# Reshaping a minibinder for an SMI1-KNR4 protein

Our target is the SMI1-KNR4 cell-wall protein of Halobacillus aidingensis, possibly a single domain of it: MIKEWDLLQNILVFNGEGNAWFVLDYSSEPPHVIYIEADSKEVIKVAASFEEFLKKLTYKELSQEYEKDSWSKEEAETIFLGQEEFLIEEVLLSYQDTEDIEWYLAKLLQLTEHSSLLVREAVASVIGVKTEYFLYESPEPSLKILNGIINNLSRDKSKDIRREMKEVKEQYDL

We start from this 64-residue minibinder: SKKDLEEAKILKKALARRQGMDSGDYVKGLYNIEDDKLKEVIEDLKKLIKAVNKANIDFKKVLN

The predicted pose of the binder on its target:
Amino acid sequence: MIKEWDLLQNILVFNGEGNAWFVLDYSSEPPHVIYIEADSKEVIKVAASFEEFLKKLTYKELSQEYEKDSWSKEEAETIFLGQEEFLIEEVLLSYQDTEDIEWYLAKLLQLTEHSSLLVREAVASVIGVKTEYFLYESPEPSLKILNGIINNLSRDKSKDIRREMKEVKEQYDL
Amino acid sequence: SKKDLEEAKILKKALARRQGMDSGDYVKGLYNIEDDKLKEVIEDLKKLIKAVNKANIDFKKVLN
């Protein structure tokens, strides 16, 4: 909705509502955090660095408990059977570059039937971004699994998931 | 690289999802990120996701 943003360089918008947004500006080193309000066209300097911004939000708990960013396949499979939806997505993201594409696609297929909408949306997001990669890099058995994922999500009760899968199918002639 | 851009996009969608932001509506989140910045962007996105997962954060509180 803010047209001027297409002209900006090295910007990550990470939070906002209405016409006001928090932005990381990577044109500086370290990147600083600003708050932009579109109505007033005000730019407020929030923090001189991202690390300072994080200190304003949270204390040490974040860095300690969230340093885990890798899981074994056994740990991942256990987590995927559970209900901790945000953890499930973190584990999925940690494996997105795995060389074991067949295993990963099998887990995505399994998760298309998860009861959590957030989990199924996470699967859809991976498909929406990485289908070209999977089509190009996967052997024939893995393509069958990919088609299964897309078919399951195309029948999802969420209209947004079905719409995303329709776009994927149209883009890649599936 | 294309691989880094893909990761950044997936992480941005994950962050938006945790905040109730619609991924298709108004803010795409990543604007003209030069390639040499993408790895730093990826790490910062991971930190933001963990912050949001851990606590019900009201970012506006920082403005006070």
């Amino acid at each position: 909705m803010i047209k001027e943003w297409d002209l900006l360089q090295n910007i990550l918008v990470f939070n906002g509502e209405g016409n006001a947004w928090f932005v990381l500006d990577y044109s500086s080193e370290p990147p600083h955090v600003i708050y932009i309000e579109a109505d007033s066209k005000e730019v407020i300097k929030v923090a001189a660095s991202f690390e300072e911004f994080l200190k304003k939000l949270t204390y040490k708990e974040l860095s300690q408990e969230y340093e885990k960013d890798s899981w074994s396949k056994e740990e991942a499979e256990t987590i995927f059977l559970g209900q901790e939806e945000f953890l499930i997505e973190e584990v999925l993201l940690s494996y997105q570059d795995t060389e074991d594409i067949e295993w990963y696609l099998a887990k995505l297929l399994q998760l298309t039937e998860h009861s959590s909408l957030l989990v199924r949306e996470a699967v859809a997001s991976v498909i929406g971004v990485k289908t070209e990669y999977f089509l190009y890099e996967s052997p024939e058995p893995s393509l069958k699994i990919l088609n299964g994922i897309i078919n399951n999500l195309s029948r999802d009760k969420s209209k947004d998931i079905r719409r995303e899968m329709k776009e994927v199918k149209e883009q890649y002639d599936l | 690289s294309k691989k880094d851009l893909e990761e950044a996009k997936i992480l941005k969608k994950a962050l938006a999802r945790r905040q109730g932001m619609d991924s298709g509506d108004y803010v795409k989140g990543l604007y003209n990120i030069e390639d040499d910045k993408l790895k730093e962007v990826i790490e910062d996105l991971k930190k933001l996701i963990k912050a949001v997962n851990k606590a019900n954060i009201d970012f506006k509180k920082v403005l006070n």

The site is broad. The binder's first helix lies across target helices bearing Glu89, Leu93 and Val129, and the following loop runs along target residues 10 to 13. Its second and third helices meet a largely hydrophobic target surface that includes Phe14, Phe22, Tyr26 and Phe50.

Nothing here is measured: every structure and binding effect is a computational prediction. Each step is compared with the reference, the best design so far. Residues are the binder's unless labelled as the target's.

## 1. Gly29Ala + Glu40Leu + Asp44Leu

This combination is expected to reduce affinity. In the loop, position 29 loses its backbone hydrogen bond to target Val13. On the second helix, both leucines pack against target Pro31, but neither keeps contact with target Tyr26, to which Asp44 hydrogen-bonds. The added hydrophobic packing apparently cannot compensate.

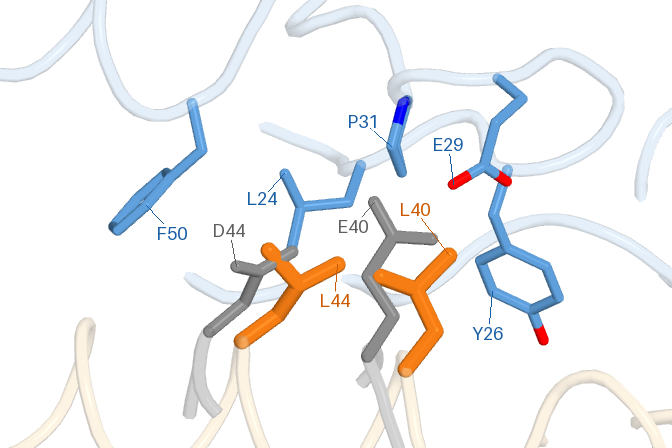
Asp44Leu and Glu40Leu (old side chains gray, new ones orange) with target Leu24, Tyr26, Pro31 and Phe50 in blue. Each close-up shows one of several predicted models, with close polar atoms joined by dashes; only those that persist from model to model count as bonds in the text.

## 2. Ala55Gly

Here we get a better predicted binder, which becomes the reference. Ala55, in the binder's short strand, has no steady target contact, and glycine only grazes target Tyr59 and residues 61 to 63. Perhaps its backbone freedom lets the strand settle against the target.

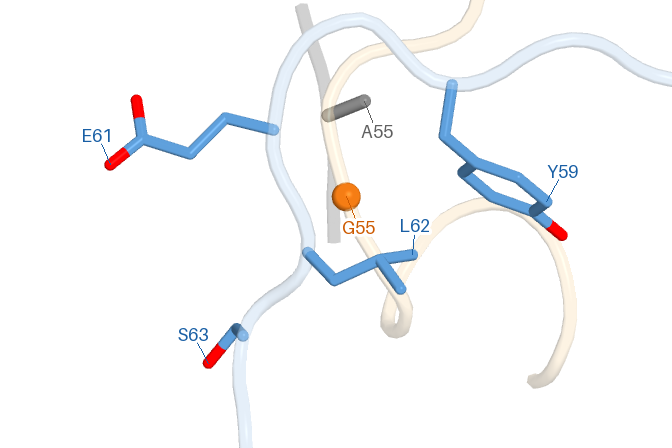
Ala55Gly with target Tyr59, Glu61, Leu62 and Ser63.

## 3. Arg17Lys + Glu34Leu + Lys37Arg

The model finds this variant less likely to bind. On the first helix, Arg17 pairs with target Glu89 and packs against target Leu118; lysine pairs with target Glu121 instead. Leu34 gives up a hydrogen bond to target Asn10, while Arg37 gains a salt bridge to target Glu29. We cannot separate their effects.

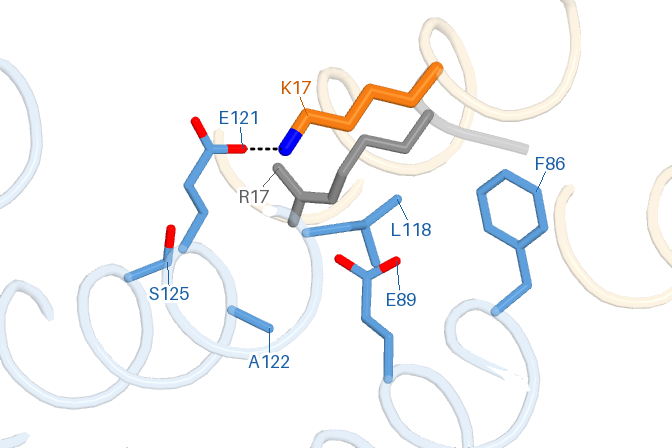
Arg17Lys with target Glu89, Leu118 and Glu121.

## 4. Glu7Arg + Gln19Glu + Phe59Arg

We expect a far weaker binder. The model cannot place it reliably, so we have only the old contacts. Gln19 hydrogen-bonds to target Phe14 and Asn15, and Phe59, on the third helix, nestles among target Phe14, Phe22, Phe53 and Leu57. A charge in that oily pocket is a plausible culprit.

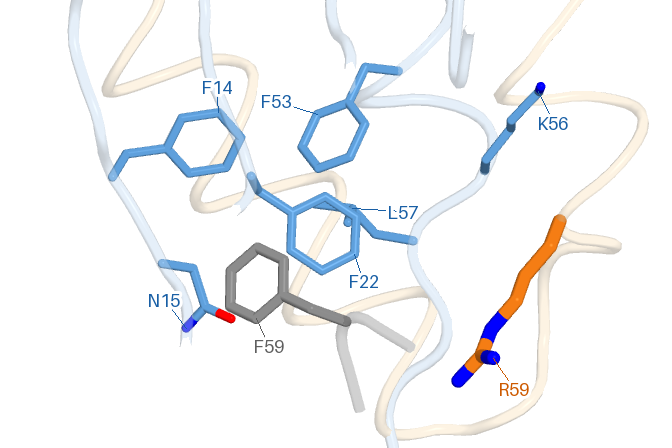
Phe59Arg, overlaid on the earlier pose, with target Phe14, Phe22, Phe53 and Leu57.

## 5. Ile33Met

This change alone is expected to reduce affinity sharply. Methionine keeps the loop's packing on target Asn10 and Ile11 and adds target Tyr26. However, Gly29 loses its bond to target Val13, and Leu30 leaves target Leu12. Isoleucine, branched close to the backbone, may hold the loop in shape.

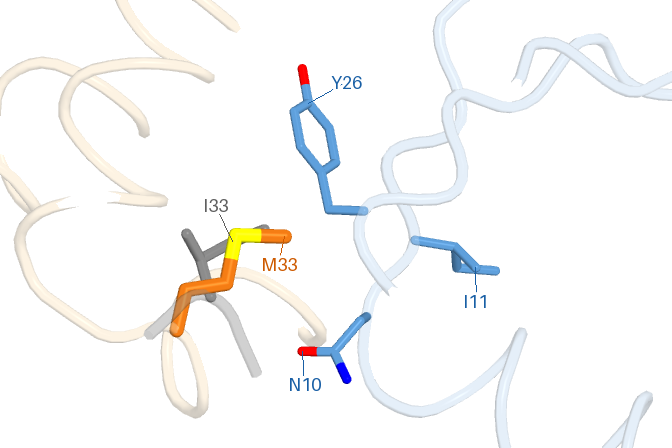
Ile33Met with target Asn10, Ile11 and Tyr26, the old binder overlaid on the new pose.

## 6. Leu11Gly + Gln19Phe + Val62Tyr

The result is a much poorer predicted binder. Phe19 loses glutamine's hydrogen bonds to target Phe14 and Asn15. Tyr62 bonds to the backbone of target Leu57 but gives up valine's packing on target Val46 and Phe53. Glycine may also loosen the first helix.

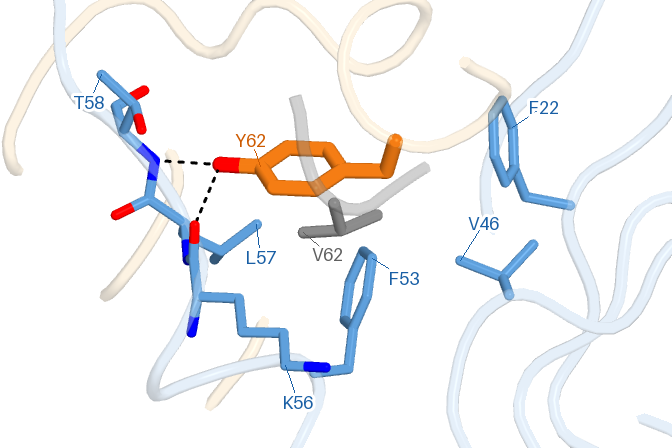
Val62Tyr with target Val46, Phe53, Lys56 and Leu57.

## 7. Gly29Gln

By the model, binding becomes less likely. Glutamine packs on target Leu12 and Val13 and still bonds to the latter's backbone, but the pairing between backbones goes. Nearby, Tyr31 loses its hold on target Trp5 and Asn10, suggesting that the new side chain disturbs this loop's fit.

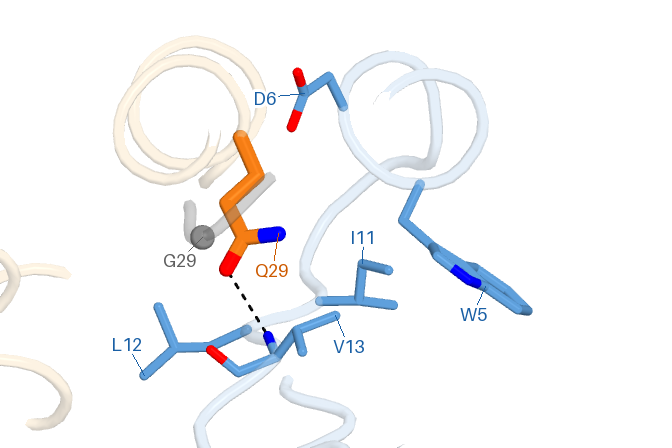
Gly29Gln with target Trp5, Leu12 and Val13, the old binder overlaid on the new pose.

## 8. Glu7Ser + Lys47Phe + Lys61Gln

Together these are expected to make a weaker binder. On the second helix, Phe47 extends its packing to target Leu62 and Tyr66 but forfeits lysine's salt bridge to target Glu51, a possible cause. Gln61 hydrogen-bonds to target Thr58, and position 7 remains peripheral.

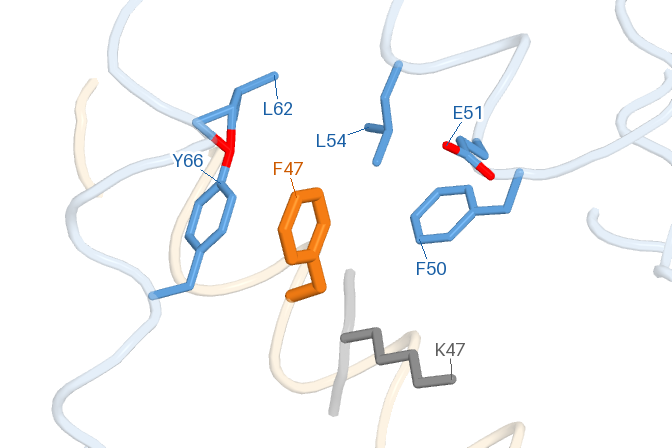
Lys47Phe with target Phe50, Glu51, Leu62 and Tyr66.

## 9. Gly29Gln + Tyr31Glu + Asn56Gly

Predicted affinity is about unchanged, and we keep the reference. Gln29 now bonds to the backbone of target Trp5. Position 31 loses its packing and backbone bonds along the target strand, and position 56 its backbone bonds to target Lys60 and Glu61. The contacts do not explain why these losses are tolerated.

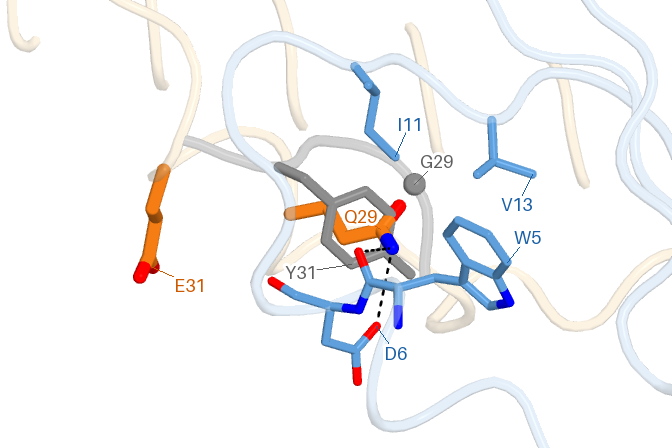
Tyr31Glu and Gly29Gln with target Trp5, Ile11 and Val13, the old binder overlaid on the new pose.

## 10. Asn53Asp

This one is a poorer predicted binder. Asn53, late in the second helix, hydrogen-bonds to target Glu90. Aspartate packs on target Phe86 but sets a negative charge beside that glutamate, so repulsion is the likely cost.

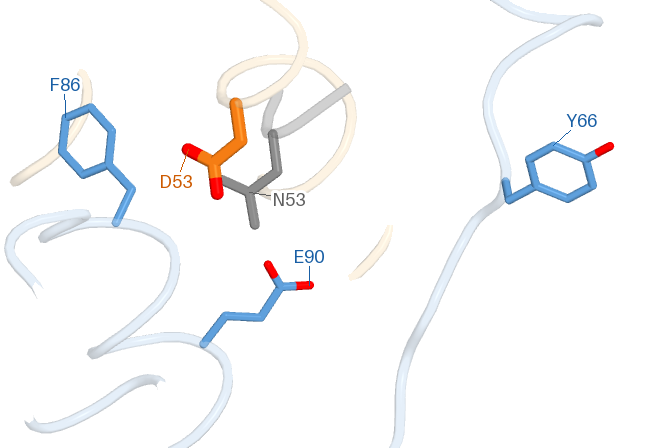
Asn53Asp with target Phe86 and Glu90.

## 11. Ile33Leu

The model makes this variant far less likely to bind. Leucine keeps contact with target Asn10 but loses target Ile11, and Gly29 again parts from target Val13. Since methionine also fares badly, isoleucine's shape seems to matter beyond its hydrophobicity.

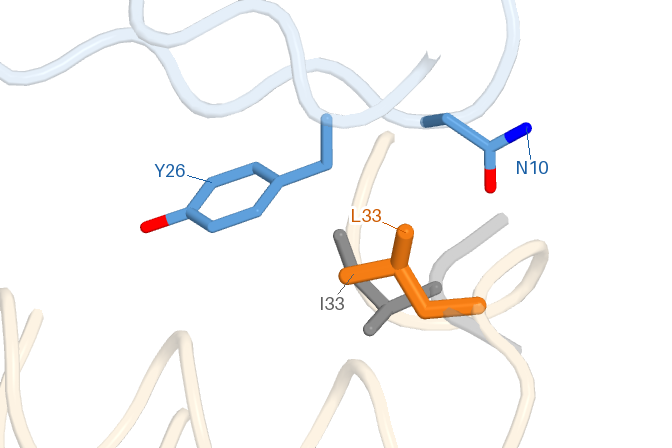
Ile33Leu with target Asn10 and Tyr26, the old binder overlaid on the new pose.

## 12. Leu48Arg

Expected affinity falls steeply. Leu48, on the second helix, packs against target Phe14 and Phe50, whereas arginine finds no steady partner. The binder shifts, and Leu15 and Gln19 also lose target Phe14. This aromatic patch probably cannot accommodate the charge.

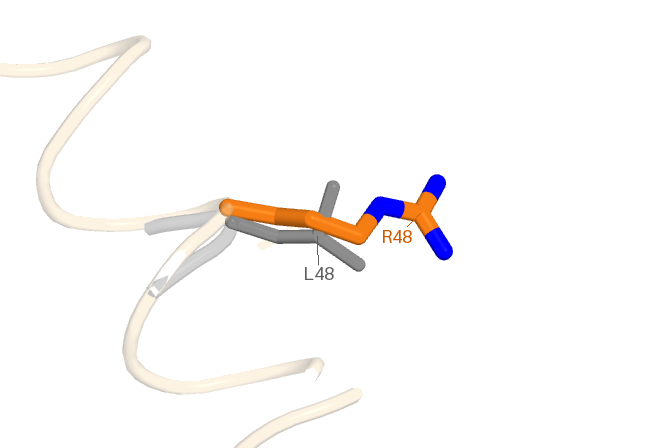
Leu48Arg, the old binder overlaid on the new pose, with no target residue near enough to draw.

## 13. Lys12Pro + Gly29Ala + Leu30Val

A much weaker binder is expected. Positions 12 and 30 lose their packing on target Leu12, and positions 29 and 31 lose their backbone bonds to the target. Proline may also distort the first helix, though no change is tested alone here.

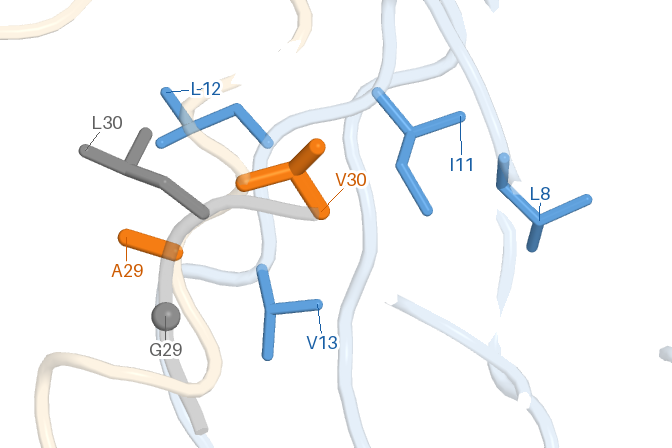
Gly29Ala and Leu30Val with target Ile11, Leu12 and Val13.

## 14. Asn53Phe

This variant is about as likely to bind, by the model, so the reference stays. Phenylalanine trades the hydrogen bond to target Glu90 for packing on target Phe86. That bond therefore looks dispensable, which supports charge as aspartate's problem.

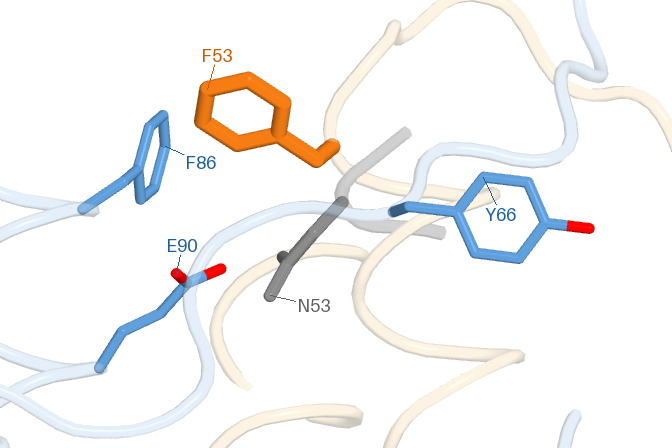
Asn53Phe with target Phe86 and Glu90.

## 15. Lys2Gln + Lys13Arg + Asp25Leu

These changes are expected to enhance affinity, and all join Gly55 in the new reference. On the first helix, Arg13 keeps lysine's salt bridge to target Glu164, and also packs on target Ser125 and bonds to its backbone. Positions 2 and 25 have no steady contacts before or after. Arginine's reach is an attractive explanation, but it is not isolated.

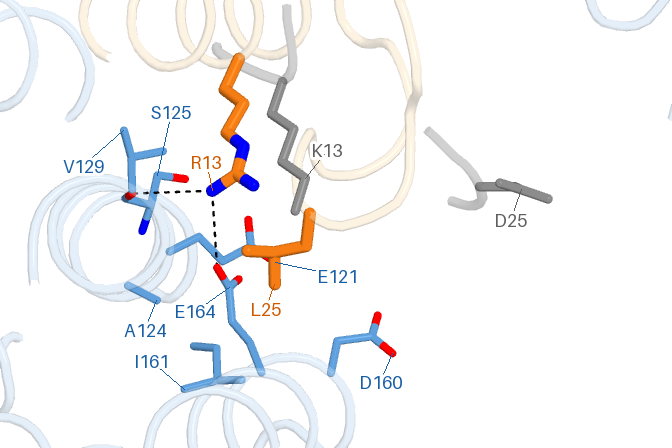
Lys13Arg and Asp25Leu with target Ser125, Val129 and Glu164.

## 16. Ala51Asn

We get a far poorer predicted binder. Ala51, on the second helix, hydrogen-bonds through its backbone to target Tyr59. Asparagine also bonds to that tyrosine, but elsewhere Arg18 loses its salt bridge to target Glu90. Crowding is possible, though the contacts hardly explain so large a drop.

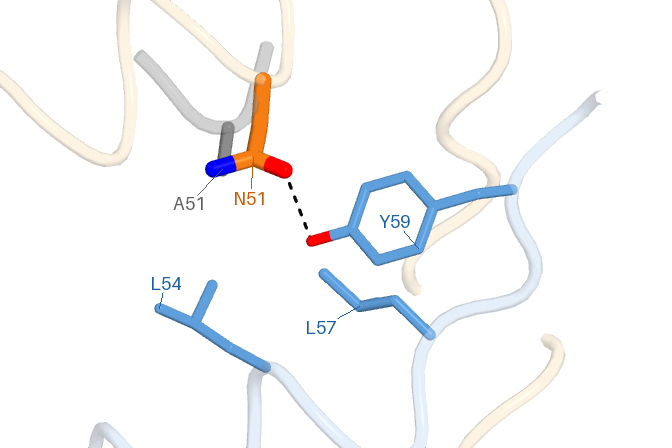
Ala51Asn with target Leu54, Leu57 and Tyr59.

## 17. Ile10Ala

The design is expected to be a weaker binder. Ile10 rests the first helix on target Val129 and Lys130, while alanine only brushes target Leu93 and Gln96. Arg13 also loses its packing on target Ser125. A methyl group seems too small to fill this space.

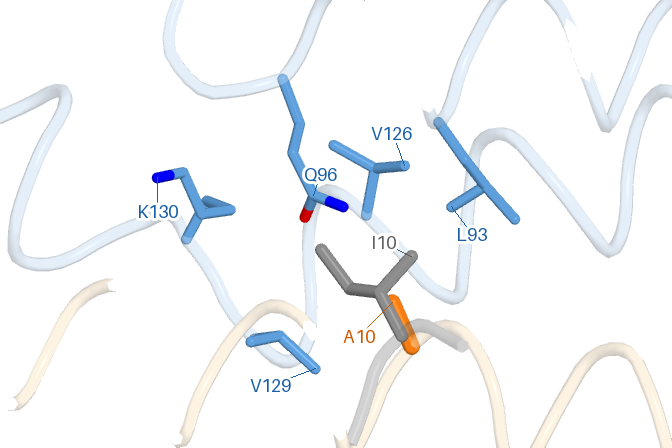
Ile10Ala with target Leu93, Gln96, Val129 and Lys130.

## 18. Ile10Ala + Arg17Lys + Gln19Arg

Binding is much less likely, by the model. Ala10 again loses isoleucine's packing, and Lys17 exchanges target Glu89 for Glu121. Arg19 still bonds to target Asn15 but no longer to the backbone of target Phe14. The binder shifts, perhaps because several first-helix anchors weaken together.

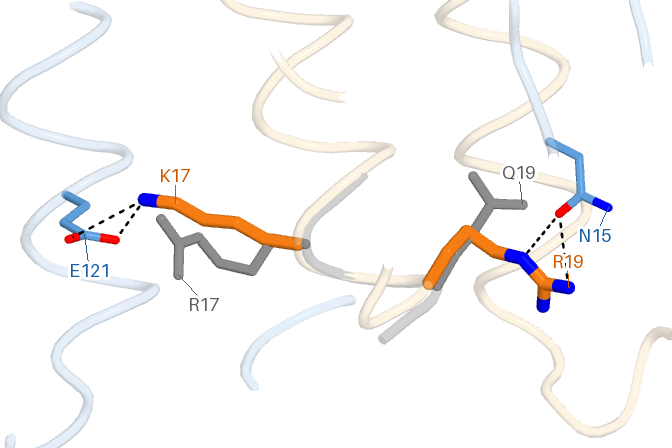
Arg17Lys and Gln19Arg with target Asn15 and Glu121, the old binder overlaid on the new pose.

## 19. Glu40Leu + Val41Ile + Phe59Ile

This set is expected to reduce affinity greatly, and no reliable pose emerges. In the reference, Glu40 and Val41 pack on target Tyr26, and Phe59 on target Asn15 and Phe22. Both replacements of Phe59 accompany an uncertain pose, hinting that its ring matters, though neither comes alone.

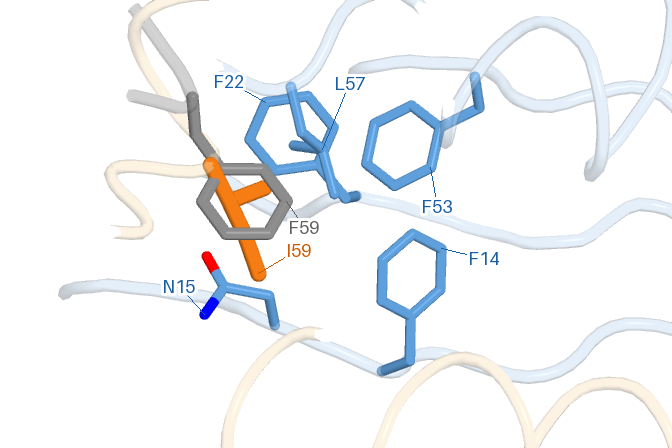
Phe59Ile with target Phe14, Asn15, Phe22 and Phe53.

## The final design and what the target wants

The best design, from step 15, carries Lys2Gln + Lys13Arg + Asp25Leu + Ala55Gly. It is a far better predicted binder than the start, with a confidently modelled interface: SQKDLEEAKILKRALARRQGMDSGLYVKGLYNIEDDKLKEVIEDLKKLIKAVNKGNIDFKKVLN

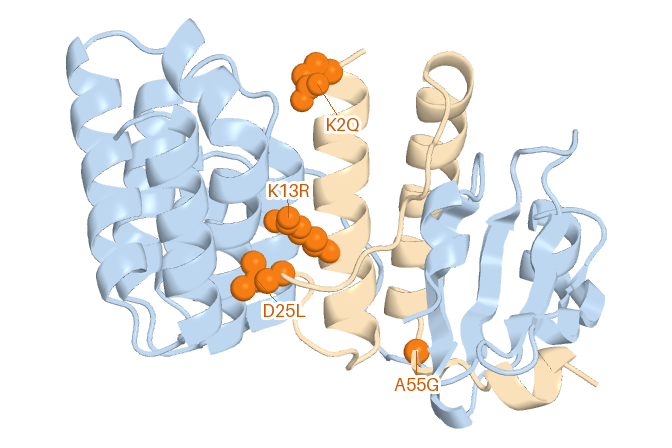
The final complex, target pale blue and binder pale orange, with side chains that differ from the start as orange spheres.

The clearest lessons come from single changes. The predictions favor isoleucine at 33 beside target Asn10 and Ile11, leucine at 48 against target Phe14 and Phe50, and a bulky hydrophobe at 10 on target Val129. They prefer alanine at 51 and glycine at 55, and also glycine at 29 while the rest of its loop is intact.

Combined changes suggest, less firmly, arginines at 13 and 17 facing target glutamates, hydrogen-bonding Gln19 and Asp44, and an aromatic ring at 59.

The predictions argue against a charge at 48, an acid at 53 beside target Glu90, and even similar hydrophobes at 33. Extra packing is not enough on its own: the favored designs keep the loop's fit and the polar contacts around the hydrophobic patches.